This site asks a binder to cover a greasy patch without stranding the polar groups around it. Helices and loops present leucines, valines and a proline, with acidic side chains, glutamines and a lysine close by. The target is a Filamentation induced by cAMP protein Fic-like C-terminal domain-containing protein from Gammaproteobacteria, possibly just one domain of it, and the binder is a nanobody. Every structure and binding outcome here is computed, not measured.

Target sequence: MTFPSSQVVTPQVTPQVTPQVGELVKVLDKEMNRQEMQDKLNLSDREHFRLNYLKPALDLELVEMTIPDKPNSSLQKYRLTVLGKQLRSKL

Starting nanobody: QVQLVESGGGLVQAGGSLRLSCAASGSISKYLILGWYRQAPGKQRELVAAIINGGITVYADSVKGRFTLSRDNAKNTVYLQMNSLKPEDTAVYYCNVRGSSSYWGQGTQVTVSS

The predicted pose of the binder on its target:
């Protein structure tokens, strides 16, 4: 007599925003510069923030620049797009 | 990579309806955002409707209640049902999918006459 043993691995993966991008979308409730966003997320490493939070959010167009013509402007701020606001309401 | 082909555009009288289709050359279920944008002459491209994370549907305020976004994953196709069309809906409509990359179709013209 043998007892069957099985493990069912149900993939939870649906197309989803990463946890880091989700956290940025949650905190961005007004226009913020880079430092303000990092402060809200308790992140000190600028490059880590850019690569794992800001760039992906910009690439997905969940976040947009307020001065897109001058991406390196010292006055640059960031805000949620319409898509980003809709995503935030579901997080 | 995926190629997107829009169809269903044309000339229609105000108050009329059109159904746009966007056929993808591959699976659309892997993209985080599937949507429609439009661009009228002299204006910036603007969001019309999108599906986010496979289930959240968003509409621009100007089209809410008149347009319905849907998809058929088995056919790798995204649809936009446009009812109660107005002359201000006249534009080129573009299908878009986004994930790690972003892909656009070439657009389909919608013209609404009064």
């Amino acid at each position: 007599m043998t007892f069957p043993s099985s493990q069912v691995v149900t993939p939870q993966v649906t197309p989803q925003v990463t946890p880091q991008v989700g956290e940025l979308v949650k905190v961005l409730d007004k226009e913020m510069n880079r430092q303000e966003m990092q402060d809200k997320l308790n992140l000190s490493d600028r490059e880590h923030f850019r690569l794992n939070y800001l760039k992906p959010a910009l690439d997905l167009e969940l976040v947009e620049m307020t001065i897109p013509d001058k991406p390196n402007s010292s006055l640059q701020k960031y805000r949620l797009t319409v898509l980003g606001k809709q995503l935030r309401s579901k997080l | 990579q995926v190629q997107l082909v829009e169809s269903g555009g044309g000339l229609v009288q105000a108050g009329g309806s059109l159904r746009l289709s966007c056929a993808a050359s591959g699976s659309i279920s892997k993209y985080l955002i599937l949507g429609w944008y439009r661009q009228a002459p002299g204006k910036q491209r603007e969001l019309v409707a999108a599906i986010i994370n496979g289930g959240i549907t968003v509409y621009a305020d100007s089209v809410k209640g008149r347009f319905t976004l849907s998809r058929d994953n088995a056919k790798n196709t995204v649809y936009l049902q446009m009812n109660s069309l107005k002359p201000e809906d006249t534009a080129v409509y573009y299908c878009n999918v986004r994930g790690s990359s972003s892909y656009w179709g070439q657009g389909t013209q919608v013209t609404v006459s009064s």

Numbering runs sequentially along each chain, without an antibody scheme. Each candidate is one nanobody mutation made on the template, meaning the best design so far.

## Candidate 1: G54D

The binder's Gly54, in CDR2, has no consistent contact with the target. With G54D, the candidate is predicted to match the template. The aspartate finds no partner either, which probably explains the indifference, although the binder's Ile52 slips off the target's Leu83. The template stays.

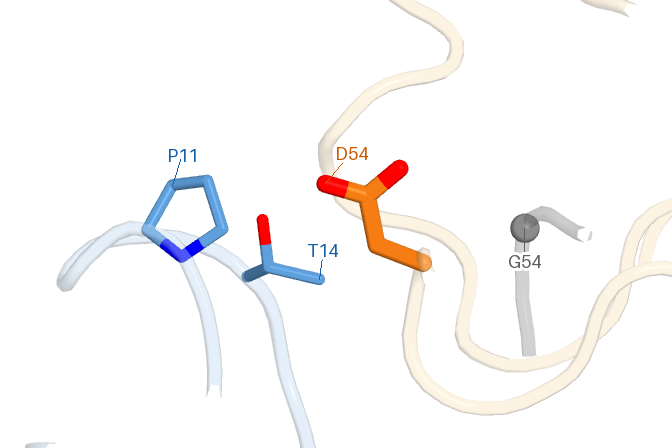
G54D near the target's Pro11 and Thr14, with the old side chain in gray, the new one in orange and target residues in blue. Only one of the repeated predictions is pictured each time, with dashes for its possible hydrogen bonds; the text goes by what most predictions agree on, which may be fewer bonds.

## Candidate 2: I56L

Ile56, also in CDR2, rests against the target's Leu87 and Lys90. What I56L produces is essentially unaltered predicted binding, so isoleucine stays. Leucine keeps only Lys90, and the binder's Leu47 loses the target's Val82. The position seems to tolerate moving the branch point of a hydrophobic side chain.

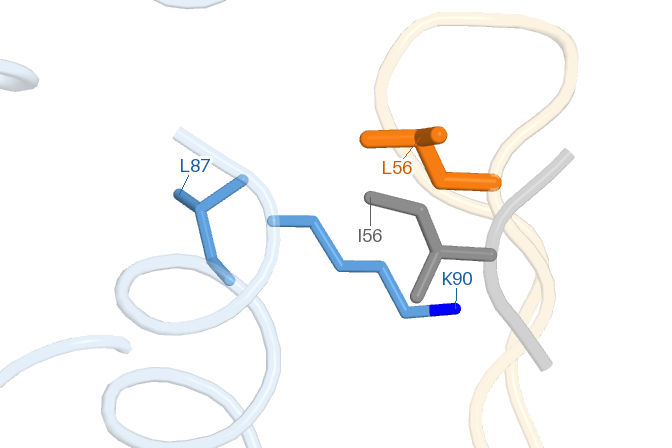
I56L with the target's Leu87 and Lys90.

## Candidate 3: R98F

Arg98 in CDR3 lies against the target's Glu61 and forms a salt bridge with it. Modelling suggests that, upon R98F, the binder loses affinity. The candidate cannot be placed reliably on the target and is dropped. The likely cost is the charge pair, since a phenyl ring cannot replace it.

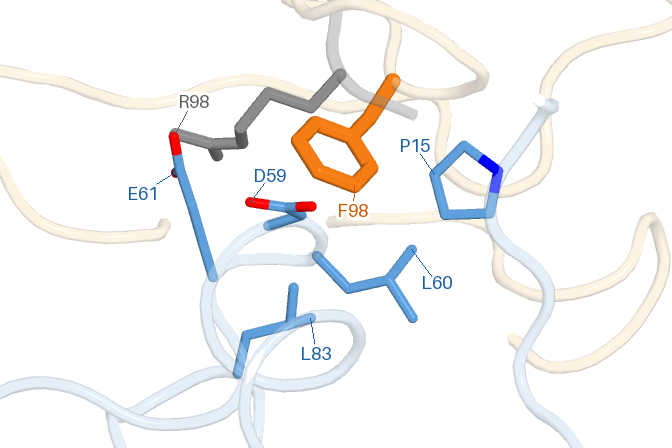
R98F with the target's Asp59, Leu60, Glu61 and Leu83.

## Candidate 4: K30R

Lys30 in CDR1 only grazes the target's Pro15. The K30R candidate is predicted to perform on a par with the template, which stands. Arginine makes the same glancing contact, as one might expect when two long, positive side chains trade places at the rim.

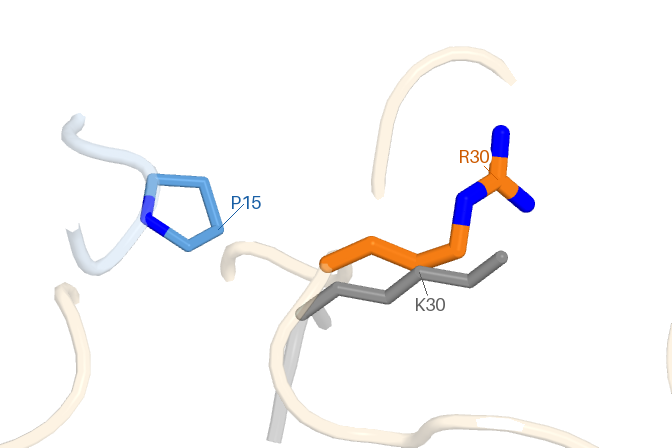
K30R beside the target's Pro15.

## Candidate 5: V58Q

Val58 in CDR2 leans on the target's Gln86. The result of V58Q is weaker predicted binding, so valine stays. No dependable pose emerges, which leaves the reason speculative. Valine may suit the carbon portion of Gln86, whereas a longer, flexible amide would need a well-placed hydrogen bond to repay its lost water contacts.

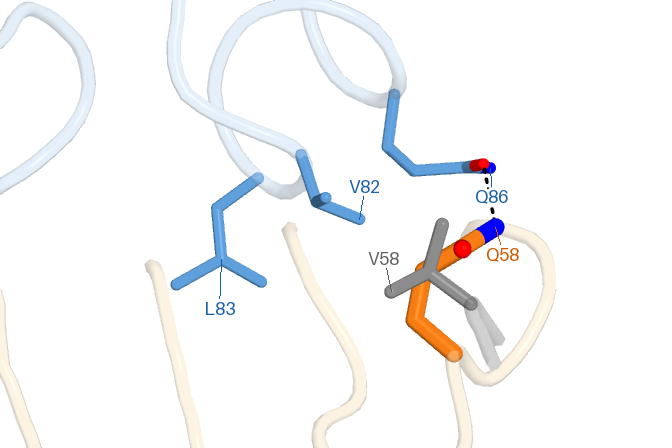
V58Q with the target's Val82, Leu83 and Gln86.

## Candidate 6: I33Y

Ile33 in CDR1 sits against the target's Leu83, in the hydrophobic patch. Modelling suggests that I33Y costs the binder affinity, and it is not kept. The binding geometry becomes uncertain. A rigid ring with a polar tip may simply not fit where isoleucine does.

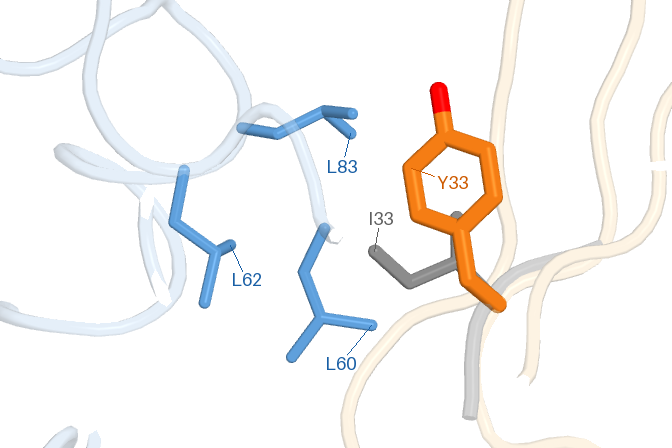
I33Y laid onto the earlier design's pose, with the target's Leu60, Leu62 and Leu83.

## Candidate 7: G99I

Gly99 in CDR3 brushes the target's Leu60. The G99I candidate is predicted to underperform the template and is set aside. It has no trustworthy pose to inspect. Glycine allows close approach and backbone angles that a β-branched residue resists, and either could matter right next to the binder's Arg98.

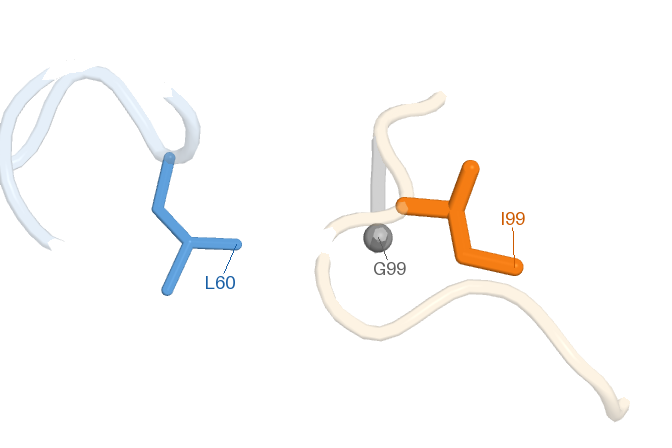
G99I beside the target's Leu60.

## Candidate 8: R98K

Arg98 again supplies the contact and salt bridge to the target's Glu61. What R98K produces is tighter predicted binding, and this becomes the template. Lysine keeps both interactions and also lies against the target's Leu60. Taken with the phenylalanine result, this suggests that the position needs a positive charge, and that a slimmer carrier fits better beside the leucine.

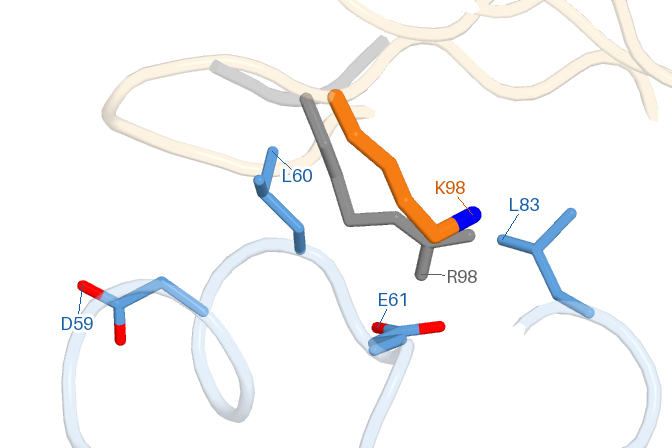
R98K with the target's Asp59, Leu60, Glu61 and Leu83.

## Candidate 9: K30E

In the new template, Lys30 skims the target's Thr14. Modelling suggests that, upon K30E, the binder retains its affinity, and lysine stays. Glutamate skims the target's Pro15 instead, and a backbone hydrogen bond appears from the binder's Tyr59 to the target's Gln86, with no evident benefit. Charge at position 30 appears to count for little.

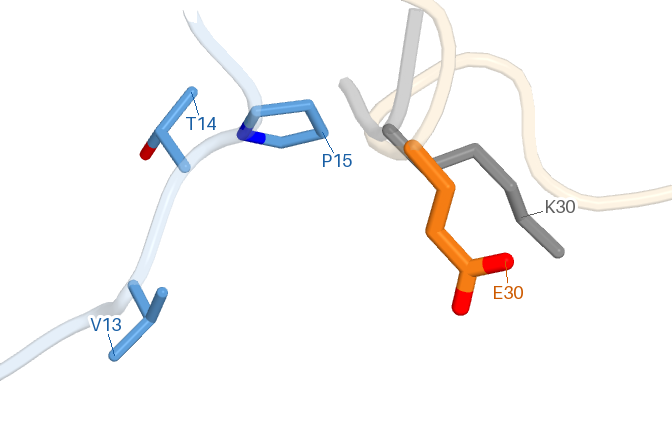
K30E with the target's Val13, Thr14 and Pro15.

## Candidate 10: K30Y

The starting point is again Lys30 and its faint contact with the target's Thr14. The K30Y candidate is predicted to come out level with the template, which is unchanged. Tyrosine makes no lasting contact. With positive, negative and aromatic replacements all tolerated, this position probably faces mostly solvent.

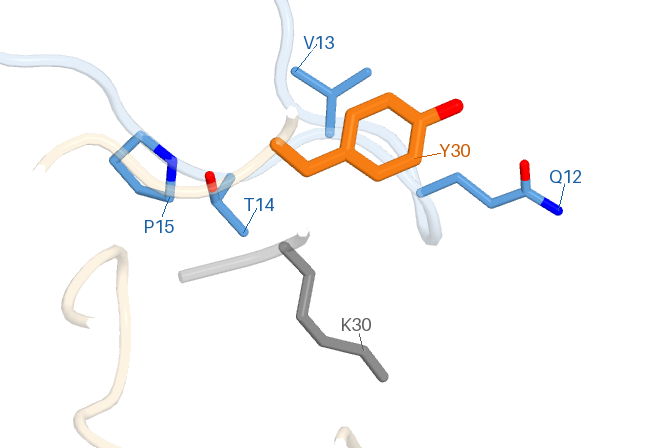
K30Y with the target's Gln12, Val13, Thr14 and Pro15.

## Candidate 11: L32V

Leu32 in CDR1 nestles among the target's Pro15, Gln16, Val17 and Leu60. L32V produces much tighter predicted binding and joins R98K in the template. Valine keeps all those neighbours except Val17, and the backbone hydrogen bond from the binder's Tyr59 to the target's Gln86 appears.

That bond also came with K30E, without a gain, so the contacts alone don't explain so large an effect. Perhaps the shorter side chain lets the surfaces settle together with less strain.

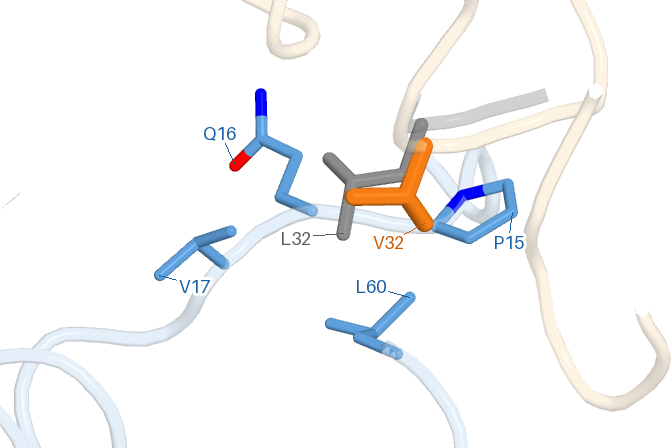
L32V with the target's Pro15, Gln16, Val17 and Leu60.

## Candidate 12: S102Y

Ser102 in CDR3 hydrogen-bonds to the target's Glu61. Modelling suggests that, with S102Y, affinity falls, so serine stays. Tyrosine only brushes the target's Asp59 and Glu61, the hydrogen bond is gone, and the binder's Lys98 loses a contact it had with the target's Leu83. Both side chains carry a hydroxyl, but tyrosine presumably holds it too far out to reach the carboxylate properly.

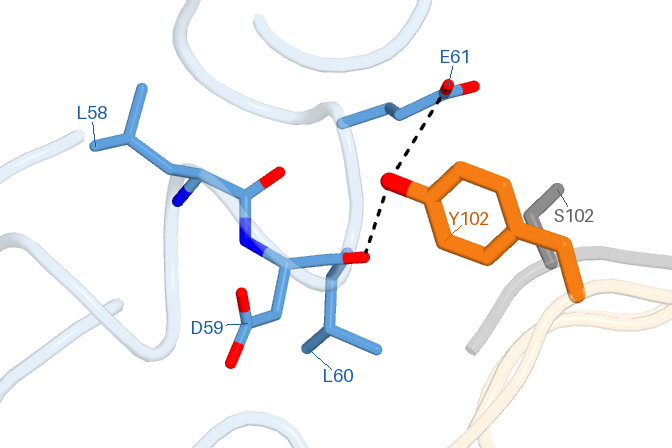
S102Y with the target's Leu58, Asp59, Leu60 and Glu61.

## Candidate 13: N53Y

Asn53 in CDR2 lightly contacts the target's Pro15 and Gln16, and in the starting design it hydrogen-bonded to the backbone of the target's Val17. The N53Y candidate is predicted to fall far short of the template and is discarded. The ring does lie against Val17, but a new contact need not be a net gain. A small amide probably suits this loop's exposed backbone better than a bulky aromatic group.

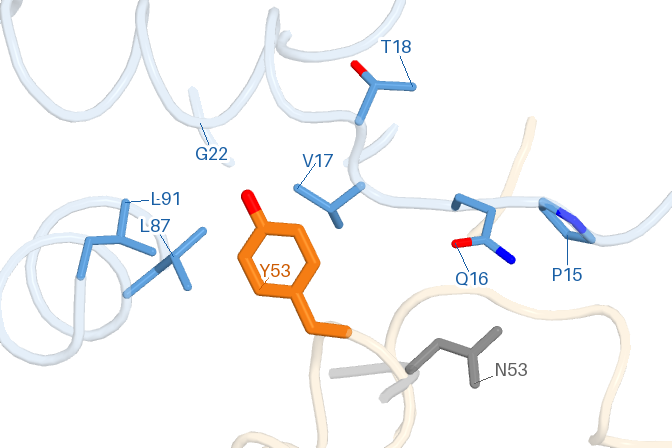
N53Y with the target's Pro15, Gln16, Val17, Leu87 and Leu91.

## Candidate 14: S100T

Ser100 in CDR3 has marginal contact with the target's Asp59. What S100T produces is no real change in predicted binding, and the template stands. Threonine is just as marginal, so its extra methyl group apparently has nothing to lean on.

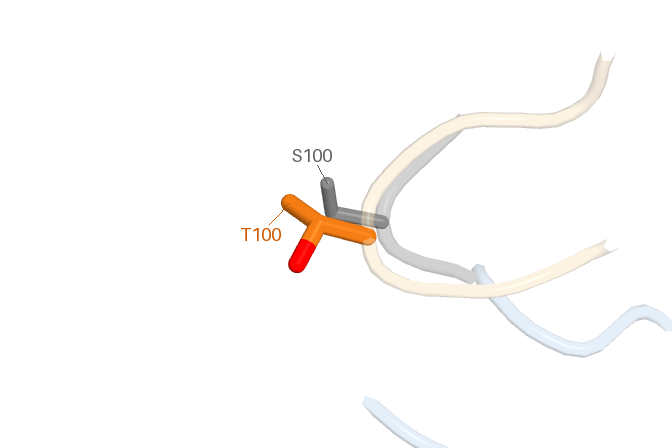
S100T, with no target residue close enough to be drawn.

## Candidate 15: S100R

The same Ser100, at the fringe of the target's Asp59, is now swapped for a long, charged residue. Modelling suggests that, upon S100R, the binder keeps about the same affinity, and serine stays. Arginine forms no stable contact, let alone a salt bridge. An opposite charge nearby seems to offer little unless the geometry brings the pair together.

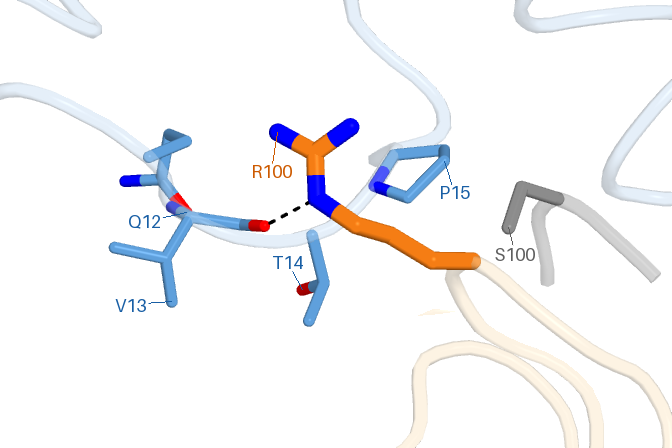
S100R with the target's Gln12, Val13, Thr14 and Pro15.

## Candidate 16: A50L

Ala50 in CDR2 just reaches the target's Leu83. The A50L candidate is predicted to underperform the template by a wide margin and is not carried forward. Leucine makes fuller contact with Leu83, but the binder's Leu47, Ile56 and Tyr59 lose their contacts with the target's Val82, Leu87 and Gln86, respectively. That pattern suggests a wedge that props the binder away from the helix.

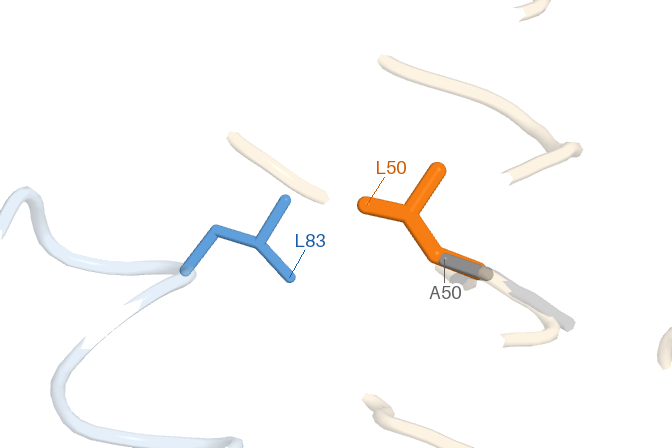
A50L beside the target's Leu83, with the old binder laid onto the new pose.

## Candidate 17: I52T

Ile52 in CDR2 rests on the target's Leu87. The result of I52T is tighter predicted binding, and it enters the template. Threonine only grazes the target's Val17 and Leu87. The binder's Ile33 and Val58 lose contacts with the target's Leu60 and Lys90, respectively, and the Tyr59 hydrogen bond disappears. These losses don't explain the gain, though a smaller side chain that keeps its β-branch might relieve crowding.

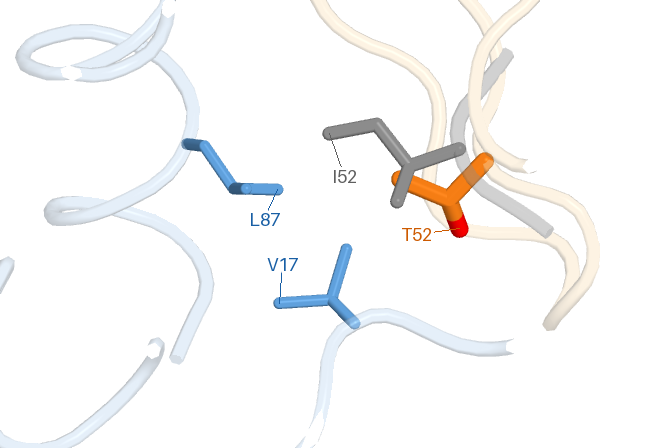
I52T with the target's Val17 and Leu87.

## What the target wants

The best design overall is R98K+L32V+I52T. It is predicted to bind far better than the starting nanobody, and its interface is modelled with confidence.

Final nanobody: QVQLVESGGGLVQAGGSLRLSCAASGSISKYVILGWYRQAPGKQRELVAAITNGGITVYADSVKGRFTLSRDNAKNTVYLQMNSLKPEDTAVYYCNVKGSSSYWGQGTQVTVSS

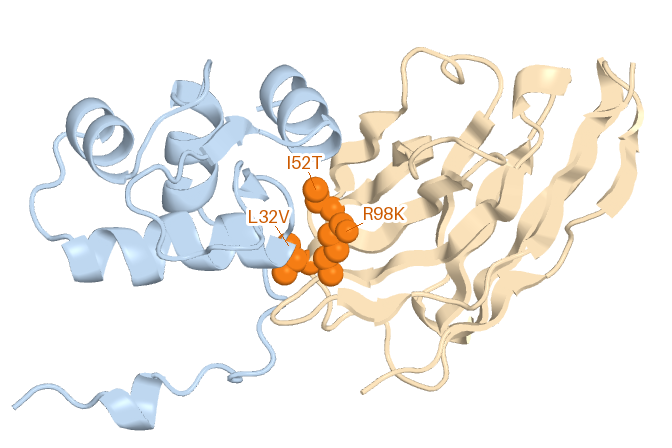
The final complex, with the target in pale blue, the binder in pale orange and side chains that differ from the start as orange spheres.

The predictions favor modest aliphatic side chains over the hydrophobic patch. In the final model, the binder's Val32 meets the target's Pro15, Gln16, Val17 and Leu60, and Ile33 meets Leu62 and Leu83. Along the target's helix, the binder's framework Leu47 covers Val82 and Leu83, Val58 lies against Gln86, and Ile56 spans Leu87 and Lys90. Small residues are favored at binder positions 50 and 52, with glycine at 99.

Around that patch, they favor well-placed polar groups. The target's Glu61 takes a salt bridge from the binder's Lys98, which also touches Leu60 and Leu83, and a hydrogen bond from Ser102. The binder's Asn53 hydrogen-bonds to the backbone of the target's Pro15, and the backbone of its Thr57 bonds to the target's Lys90.

Binder positions 30, 54 and 100 look permissive but offer no predicted gain with the residues tried. The predictions argue against aromatic rings at 33, 53, 98 and 102, added bulk at 50 and 99, and glutamine at 58. Above all, they favor keeping the polar anchors and avoiding overfilling, since every predicted improvement comes from a smaller side chain.